The target is eukaryotic translation initiation factor eIF1, here from an arthropod, a small protein that helps the ribosome choose the correct start codon. The sequence below may be one domain of it.

Target sequence: MSAGIQNLKTFDPFADAIRGDEQGVQDGLIHVRIQQRNGRKTLTTVQGISDDYDKKKIVRACKKEFACNGTVVEHPEYGEVMQLQGDQRNNICQFLTRIGIAKPEQLKVHGF

The site on eIF1 mixes helix and loop. Its helical residues are Lys57, Ile58, Ala61, Lys64, Glu65, Phe95, Thr97, Arg98 and Ile99; its loop residues are Asp52, Tyr53, Asp54, Gly100 and Ile101. So a binder meets greasy patches set closely among charges of both signs.

The binder is a nanobody, a single antibody domain that usually reaches its target through three loops, CDR1, CDR2 and CDR3. Residues of both proteins are numbered straight along the chains shown.

Starting binder: EVQLVESGGGLVQAGGSLRLSCVASGITLEYSANAWYRQPPGNERDWVATIYKDLKLYADSVKGRFTVSRDNAKNTLYLQMNSLEPEDTATYYCWDQSAQIWGQGTLVTVSS

Structure prediction before any mutation:
Amino acid sequence: MSAGIQNLKTFDPFADAIRGDEQGVQDGLIHVRIQQRNGRKTLTTVQGISDDYDKKKIVRACKKEFACNGTVVEHPEYGEVMQLQGDQRNNICQFLTRIGIAKPEQLKVHGF
Amino acid sequence: EVQLVESGGGLVQAGGSLRLSCVASGITLEYSANAWYRQPPGNERDWVATIYKDLKLYADSVKGRFTVSRDNAKNTLYLQMNSLEPEDTATYYCWDQSAQIWGQGTLVTVSS
């Protein structure tokens, strides 16, 4: 085992629904989504990063690396969610794999 | 030709401190993400800390006690371990993201 051993439980909304885990476990994927609201600037959200990682520090690094604004918000259902201004889907996926937080197969990129 | 060599492990009493070193050759640590992992006897390898540029991340179990750092001039990764507990007993490994390699490990034993 080469990376930190955190078996994120996996649930892909399209594929993993068939393989879903019934005990209320999360799907183990890191979901990267884009949001646009009423002509406002685009937001990228990142959901599902393990609680072992300090997401505020990760966002701080992302703000420097991507030259964007960002924050961590608490979601009642999903816990801590990272928000980055702009379409940072490619940037965040490359960053998370570079620093060893995520393997490519753990990342689920959504879009419109 | 590419190597990571850990050192600095040993026997220490609970409450004590150790500093681990990981000297790299054949690669340059400055441009990579680096991490420390540990494998307690009979258990899986666990993530301890990561450094990438000015980003430092720690597992919850070591926050406030361990500090990761890097001396780019010496091409050396460090782990300062303070307030050691018997549960910190493990073989400690360093890791380099760009080369995807591990060191051979250094044993830390913390006695009560």

Every structure and every binding outcome here is computed; none is measured. The model cannot place the starting binder on eIF1 with any assurance. Each variant is compared with the template, the best design so far, and an edit enters the template only if the variant is predicted to do better.

## Tyr52 and Leu55

Q: Could Y52F together with L55E cost the binder some of its grip on the target?

A: Yes, the grip is predicted to loosen, and the template stays as it was. Both residues sit in the binder's CDR2. Neither the old nor the new side chains have a dependable placement, so the contacts explain nothing. Y52F removes only a hydroxyl, while L55E swaps a greasy side chain for a negative one. Perhaps the lost greasiness matters, but the two edits come together and neither can be blamed alone.

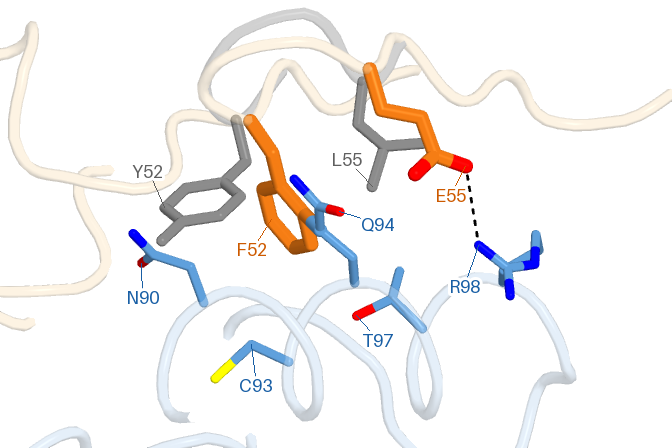
Y52F and L55E in close-up, with the old side chains gray, the new ones orange, and target residues Asn90, Cys93, Gln94, Thr97 and Arg98 blue. Each close-up shows one of several predicted models, with close polar atoms joined by dashes; the description keeps to bonds found in a majority of the models.

## Lys56

Q: I was wondering whether you might tell me if the K56W change makes this nanobody a weaker binder of the target.

A: Yes, a weaker binder, by prediction, so Lys56 stays. This CDR2 edit replaces a long, positively charged side chain with a bulky aromatic one. Neither version is placed reliably on eIF1, so the contacts offer no reason for the result.

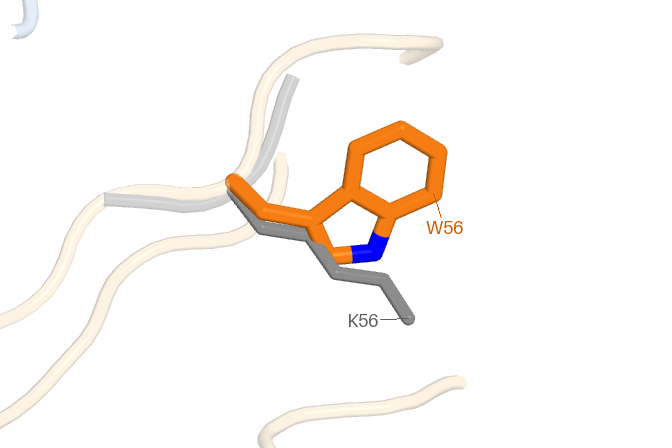
K56W in close-up, with no target residue near enough to be drawn.

## Tyr52 and Leu57

Q: Classify the variant carrying Y52S and L57K as affinity-enhancing, affinity-reducing, or neutral toward the target.

A: Affinity-reducing, the model predicts, and the template is kept. Both positions are in CDR2, and again no trustworthy contacts exist before or after. Y52S trades an aromatic ring for a tiny polar group; L57K trades a greasy side chain for a charged one. An inference from chemistry alone is that CDR2 loses greasy surface it could use, though the pair does not show which edit does the harm.

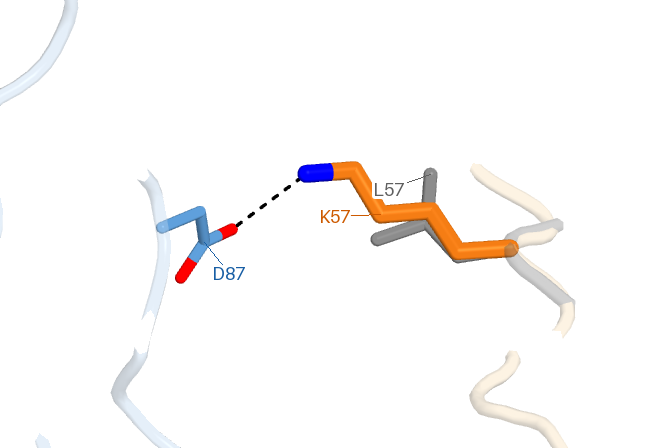
L57K in close-up, with target residue Asp87 drawn.

## Leu57 alone

Q: Does L57A improve complementarity at the interface with the target?

A: No, binding is predicted to worsen, and Leu57 remains. Here the CDR2 position is tested by itself. Alanine is still nonpolar but much smaller than leucine, so the likely loss is greasy bulk. That is an inference from size, because the model settles on no reliable placement for either residue.

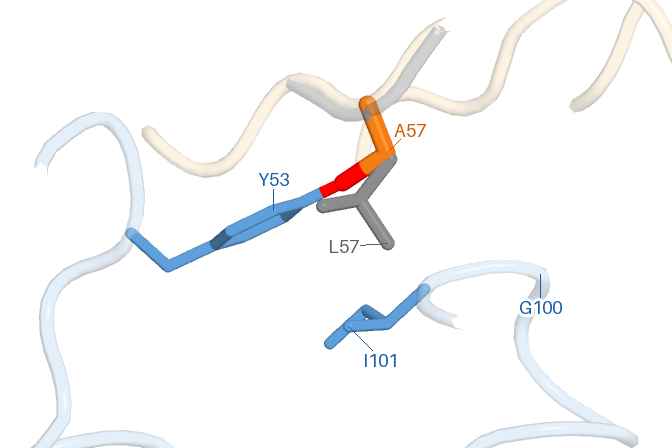
L57A in close-up, with target residues Tyr53, Gly100 and Ile101 drawn.

## Tyr52 alone

Q: True or false: the Y52R variant binds the target less tightly than the template does.

A: True, it is expected to bind less tightly, so Tyr52 stays in CDR2. Arginine is long and can make polar contacts, but it gives up the aromatic ring and adds a positive charge. Either change could be the trouble. With no dependable contacts on either side of the comparison, the model cannot say which.

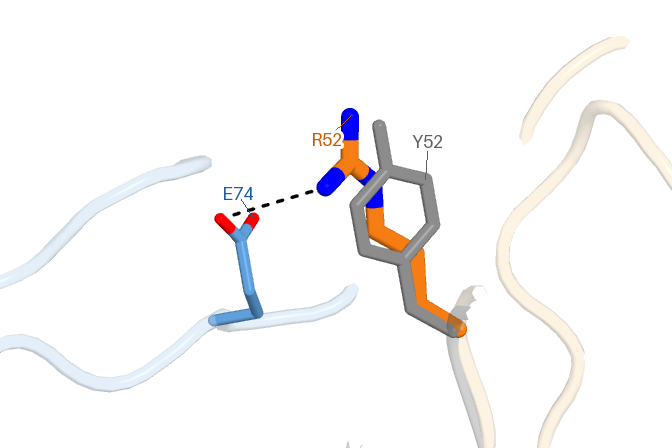
Y52R in close-up, with target residue Glu74 drawn.

## Gln97

Q: Could Q97N cost the binder some of its grip on the target?

A: No, the grip is predicted to tighten, and Asn97 joins the template. This position lies in CDR3. The glutamine has no reliable contact, whereas the asparagine side chain is modelled in a hydrogen bond to the target's backbone at Thr97 and Arg98. Both side chains end in an amide, and asparagine is one carbon shorter, so the shorter reach probably suits this spot better.

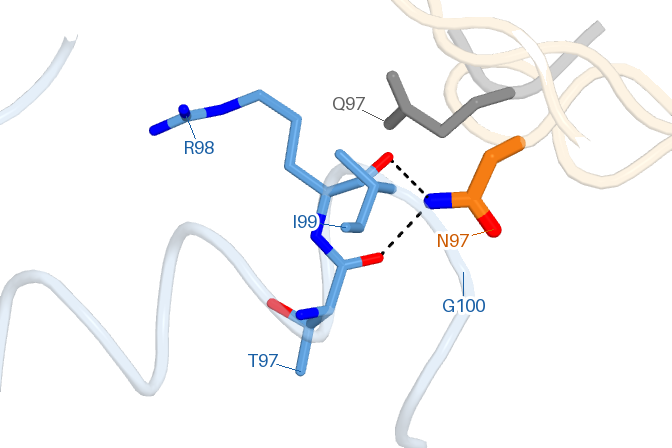
Q97N in close-up, with target residues Thr97, Arg98, Ile99 and Gly100 drawn.

## Ala33

Q: I was wondering whether you might tell me if the A33E change makes this nanobody a weaker binder of the target.

A: Yes, and by a large margin, according to the prediction; Ala33 is kept. In the template this small CDR1 residue rests against the target's Ile99. With glutamate there, the model no longer finds a dependable placement. A likely reason is that a larger, negatively charged side chain is a poor partner for greasy isoleucine.

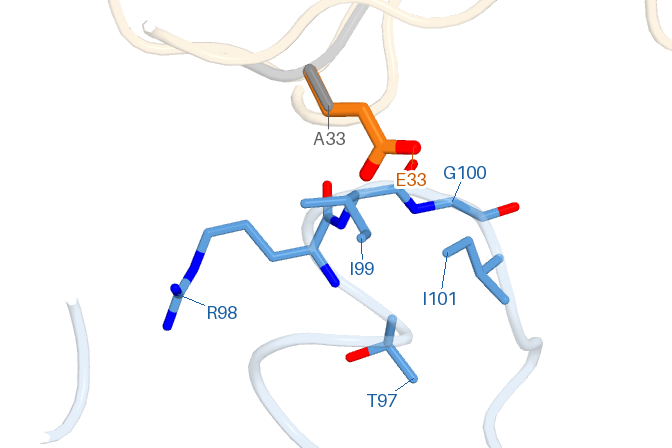
A33E in close-up, with target residues Thr97, Arg98, Ile99, Gly100 and Ile101 drawn.

## Asn97 to aspartate

Q: Classify the N97D variant as affinity-enhancing, affinity-reducing, or neutral toward the target.

A: Affinity-reducing, and strongly so, in the model's estimate. The template keeps Asn97, whose side chain bonds to the target's backbone at Thr97 and Arg98. Aspartate is almost the same size but carries a negative charge in place of the amide, and the reliable contact disappears. Size hardly changes, so the amide itself seems to matter.

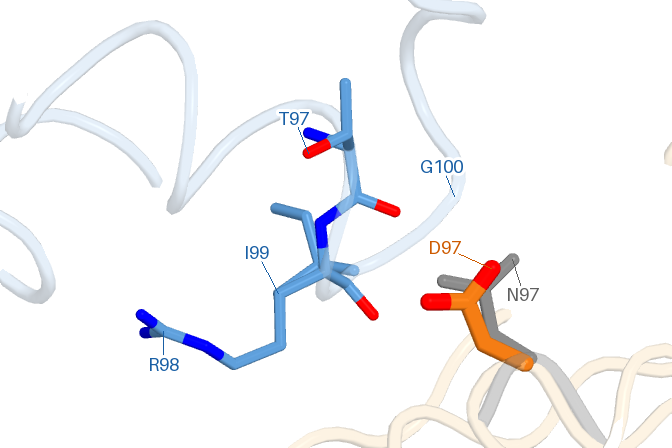
N97D in close-up, with target residues Thr97, Arg98, Ile99 and Gly100 drawn.

## Lys53 and Asp54

Q: Does the pair K53M and D54E improve complementarity at the interface with the target?

A: No, binding is predicted to worsen greatly, and neither edit is carried forward. In the template these CDR2 neighbors form two salt bridges: the binder's Lys53 with the target's Glu65, and the binder's Asp54 with the target's Lys64. Neither survives with confidence. Methionine has no charge to offer Glu65, which is a plausible cause. Glutamate keeps the negative charge but is longer, and its share of the loss cannot be separated out.

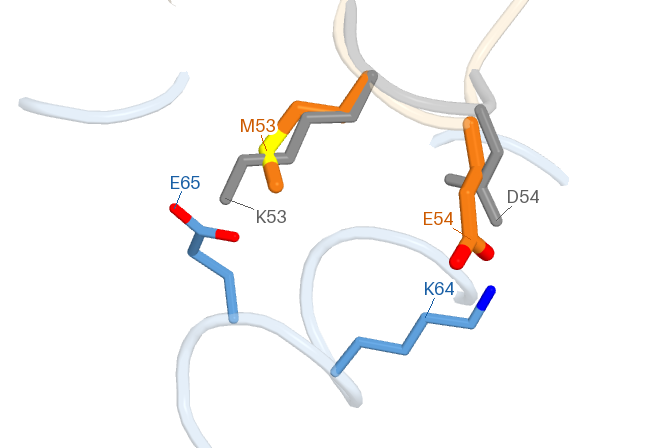
K53M and D54E in close-up, with target residues Lys64 and Glu65 drawn.

## Leu55 and Asn97

Q: True or false: the variant with L55N and N97Q binds the target less tightly than the template does.

A: True, and the predicted drop is large, so the template stands. The binder's Leu55, in CDR2, lies against the target's Lys57 and Ala61, while Asn97 holds the Thr97 and Arg98 backbone. Both contacts lose their dependable placement. N97Q simply reverses the earlier gain in CDR3, so it probably contributes. L55N puts a polar group where a greasy one sat and may add to the damage, but it is not tested alone.

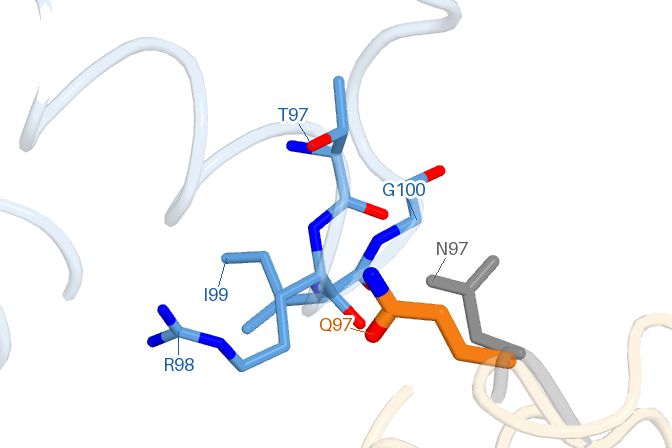
N97Q in close-up, with target residues Thr97, Arg98, Ile99 and Gly100 drawn.

## Thr28

Q: Could T28I cost the binder some of its grip on the target?

A: No, the grip is expected to tighten, and Ile28 enters the template. Yet this CDR1 residue makes no lasting contact with eIF1 either as threonine or as isoleucine. The contacts therefore do not explain the gain.

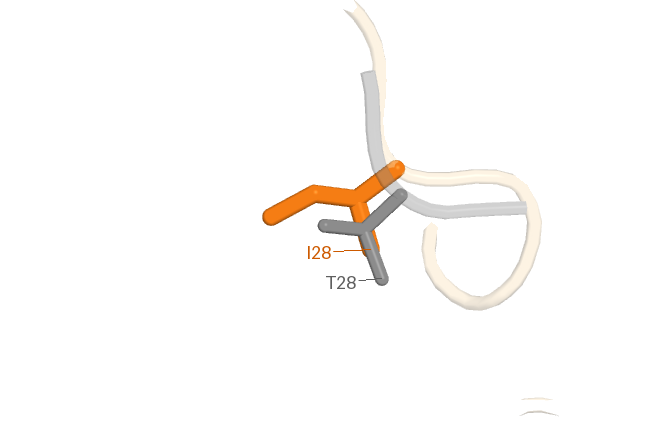
T28I in close-up, with no target residue near enough to be drawn.

## Lys53 alone

Q: I was wondering whether you might tell me if the K53R change makes this nanobody a weaker binder of the target.

A: Yes, a weaker binder, the prediction says, so Lys53 stays in CDR2. The positive charge is preserved, and so is the salt bridge with the target's Glu65. Elsewhere, the binder's Asp60 now comes near the target's Asp52, and two negative charges repel. That may cost something, but the contacts give no firm explanation.

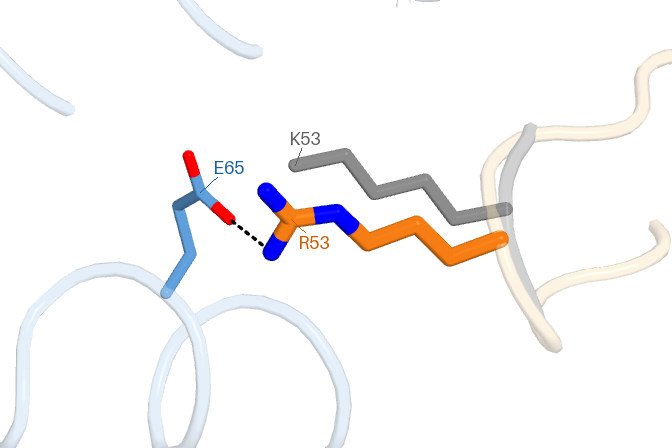
K53R in close-up, with target residue Glu65 drawn.

## Tyr52 to lysine

Q: Classify the Y52K variant as affinity-enhancing, affinity-reducing, or neutral toward the target.

A: Affinity-reducing, with a large predicted loss; the template keeps Tyr52. Its ring now has a clear modelled role, lying against the target's Phe95, Arg98 and Ile99. Lysine has no dependable contact there. It lacks an aromatic ring and brings a positive charge toward Arg98, which plausibly accounts for the loss and also fits the poorer result with arginine.

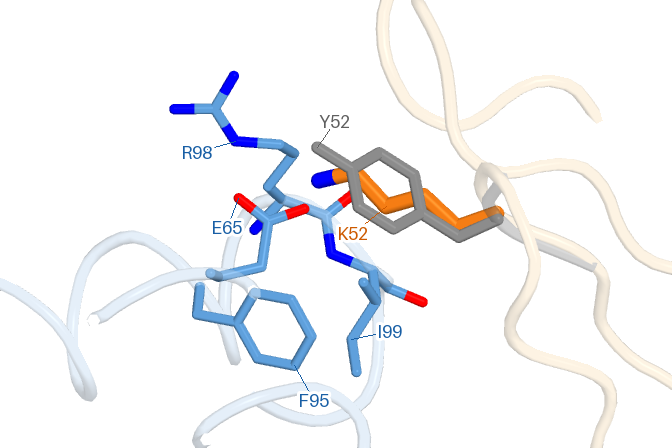
Y52K in close-up, with target residues Glu65, Phe95, Arg98 and Ile99 drawn.

## Lys56 to glutamate

Q: Does K56E improve complementarity at the interface with the target?

A: No, binding is predicted to be essentially unchanged, and the edit is not carried forward. The charge flips from positive to negative, but the contact at this CDR2 position comes from the binder's backbone, which hydrogen-bonds to the target's Lys57 both before and after. That likely explains why this side chain swap matters so little.

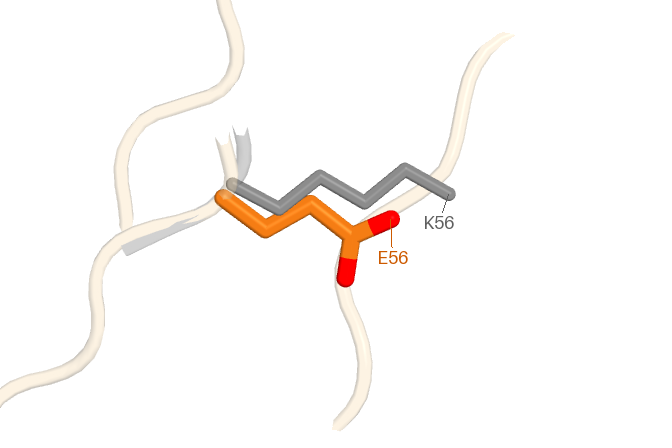
K56E in close-up, with no target residue near enough to be drawn.

## Thr50 and Lys56

Q: True or false: the variant with T50I and K56E binds the target less tightly than the template does.

A: False; it is predicted to bind more tightly, and both edits join the template. Thr50, in CDR2, only grazes the target's Ile99. Ile50 makes similarly light contact, but with Tyr53, Ile99 and Ile101. K56E has just proved neutral by itself on this same template, so T50I probably supplies the gain, perhaps by offering more greasy surface. Asp60 again sits near the target's Asp52, so that closeness does not rule out an improvement.

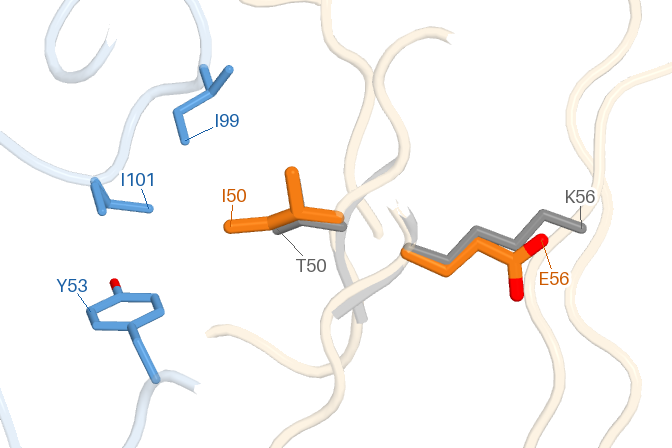
T50I and K56E in close-up, with target residues Tyr53, Ile99 and Ile101 drawn.

## Leu57 to lysine

Q: Could L57K cost the binder some of its grip on the target?

A: Yes, a large part of it, by prediction, and Leu57 stays. In the template this CDR2 leucine nestles against the target's Lys57 and Ile58. Lysine loses that dependable contact. Its positive charge would be unwelcome beside the target's own Lys57, a reasonable inference that sits well with the milder loss seen when alanine merely shortens the side chain.

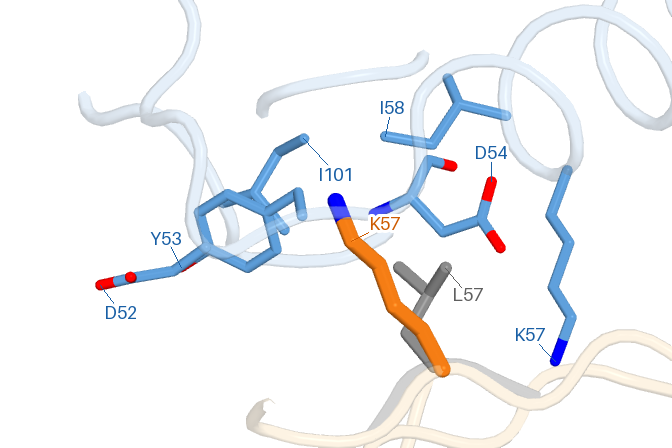
L57K in close-up, with target residues Asp52, Tyr53, Asp54, Lys57, Ile58 and Ile101 drawn.

## What this target wants

The best design carries T28I, T50I, K56E and Q97N, and is predicted to bind far better than the starting binder. Its modelled interface earns moderate confidence.

Final binder: EVQLVESGGGLVQAGGSLRLSCVASGIILEYSANAWYRQPPGNERDWVAIIYKDLELYADSVKGRFTVSRDNAKNTLYLQMNSLEPEDTATYYCWDNSAQIWGQGTLVTVSS

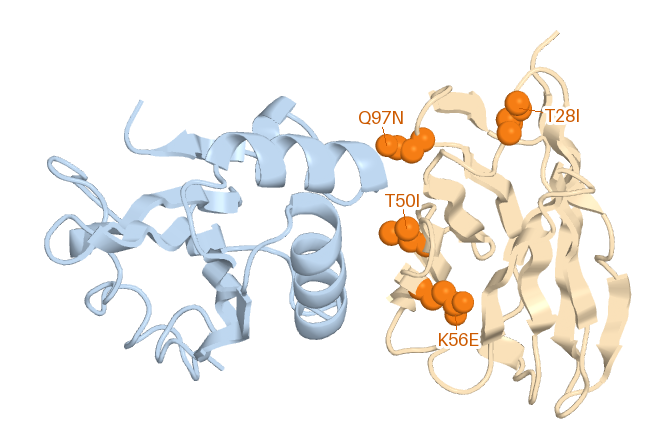
The whole final complex, with eIF1 pale blue, the binder pale orange, and the side chains that differ from the start shown as orange spheres.

The predictions favor a CDR2 that carries most of the interface. Position 52 wants tyrosine: its ring covers Phe95, Arg98 and Ile99, it also hydrogen-bonds to Glu65 in the final model, and arginine and lysine both do worse. Position 57 wants a full-sized greasy side chain against Lys57 and Ile58; alanine falls short and lysine fares badly. Leucine at 55 looks useful against Lys57 and Ala61, though its replacements are only tried alongside other edits.

Charges need matching. Lysine at 53 faces Glu65, and even arginine is predicted to be weaker there. Aspartate at 54 faces Lys64, but its value is never isolated. At 56 the backbone makes the contact, so glutamate is tolerated, although tryptophan is not favored.

In CDR3, position 97 wants asparagine, with both its amide and its short length. In CDR1, position 33 should stay small and uncharged beside Ile99. Isoleucine at 50 probably helps through light greasy contacts, and isoleucine at 28 helps for reasons the model leaves open. Above all, the predictions advise against placing charge where the binder meets eIF1's greasy patches, or positive charge beside Lys57 and Arg98.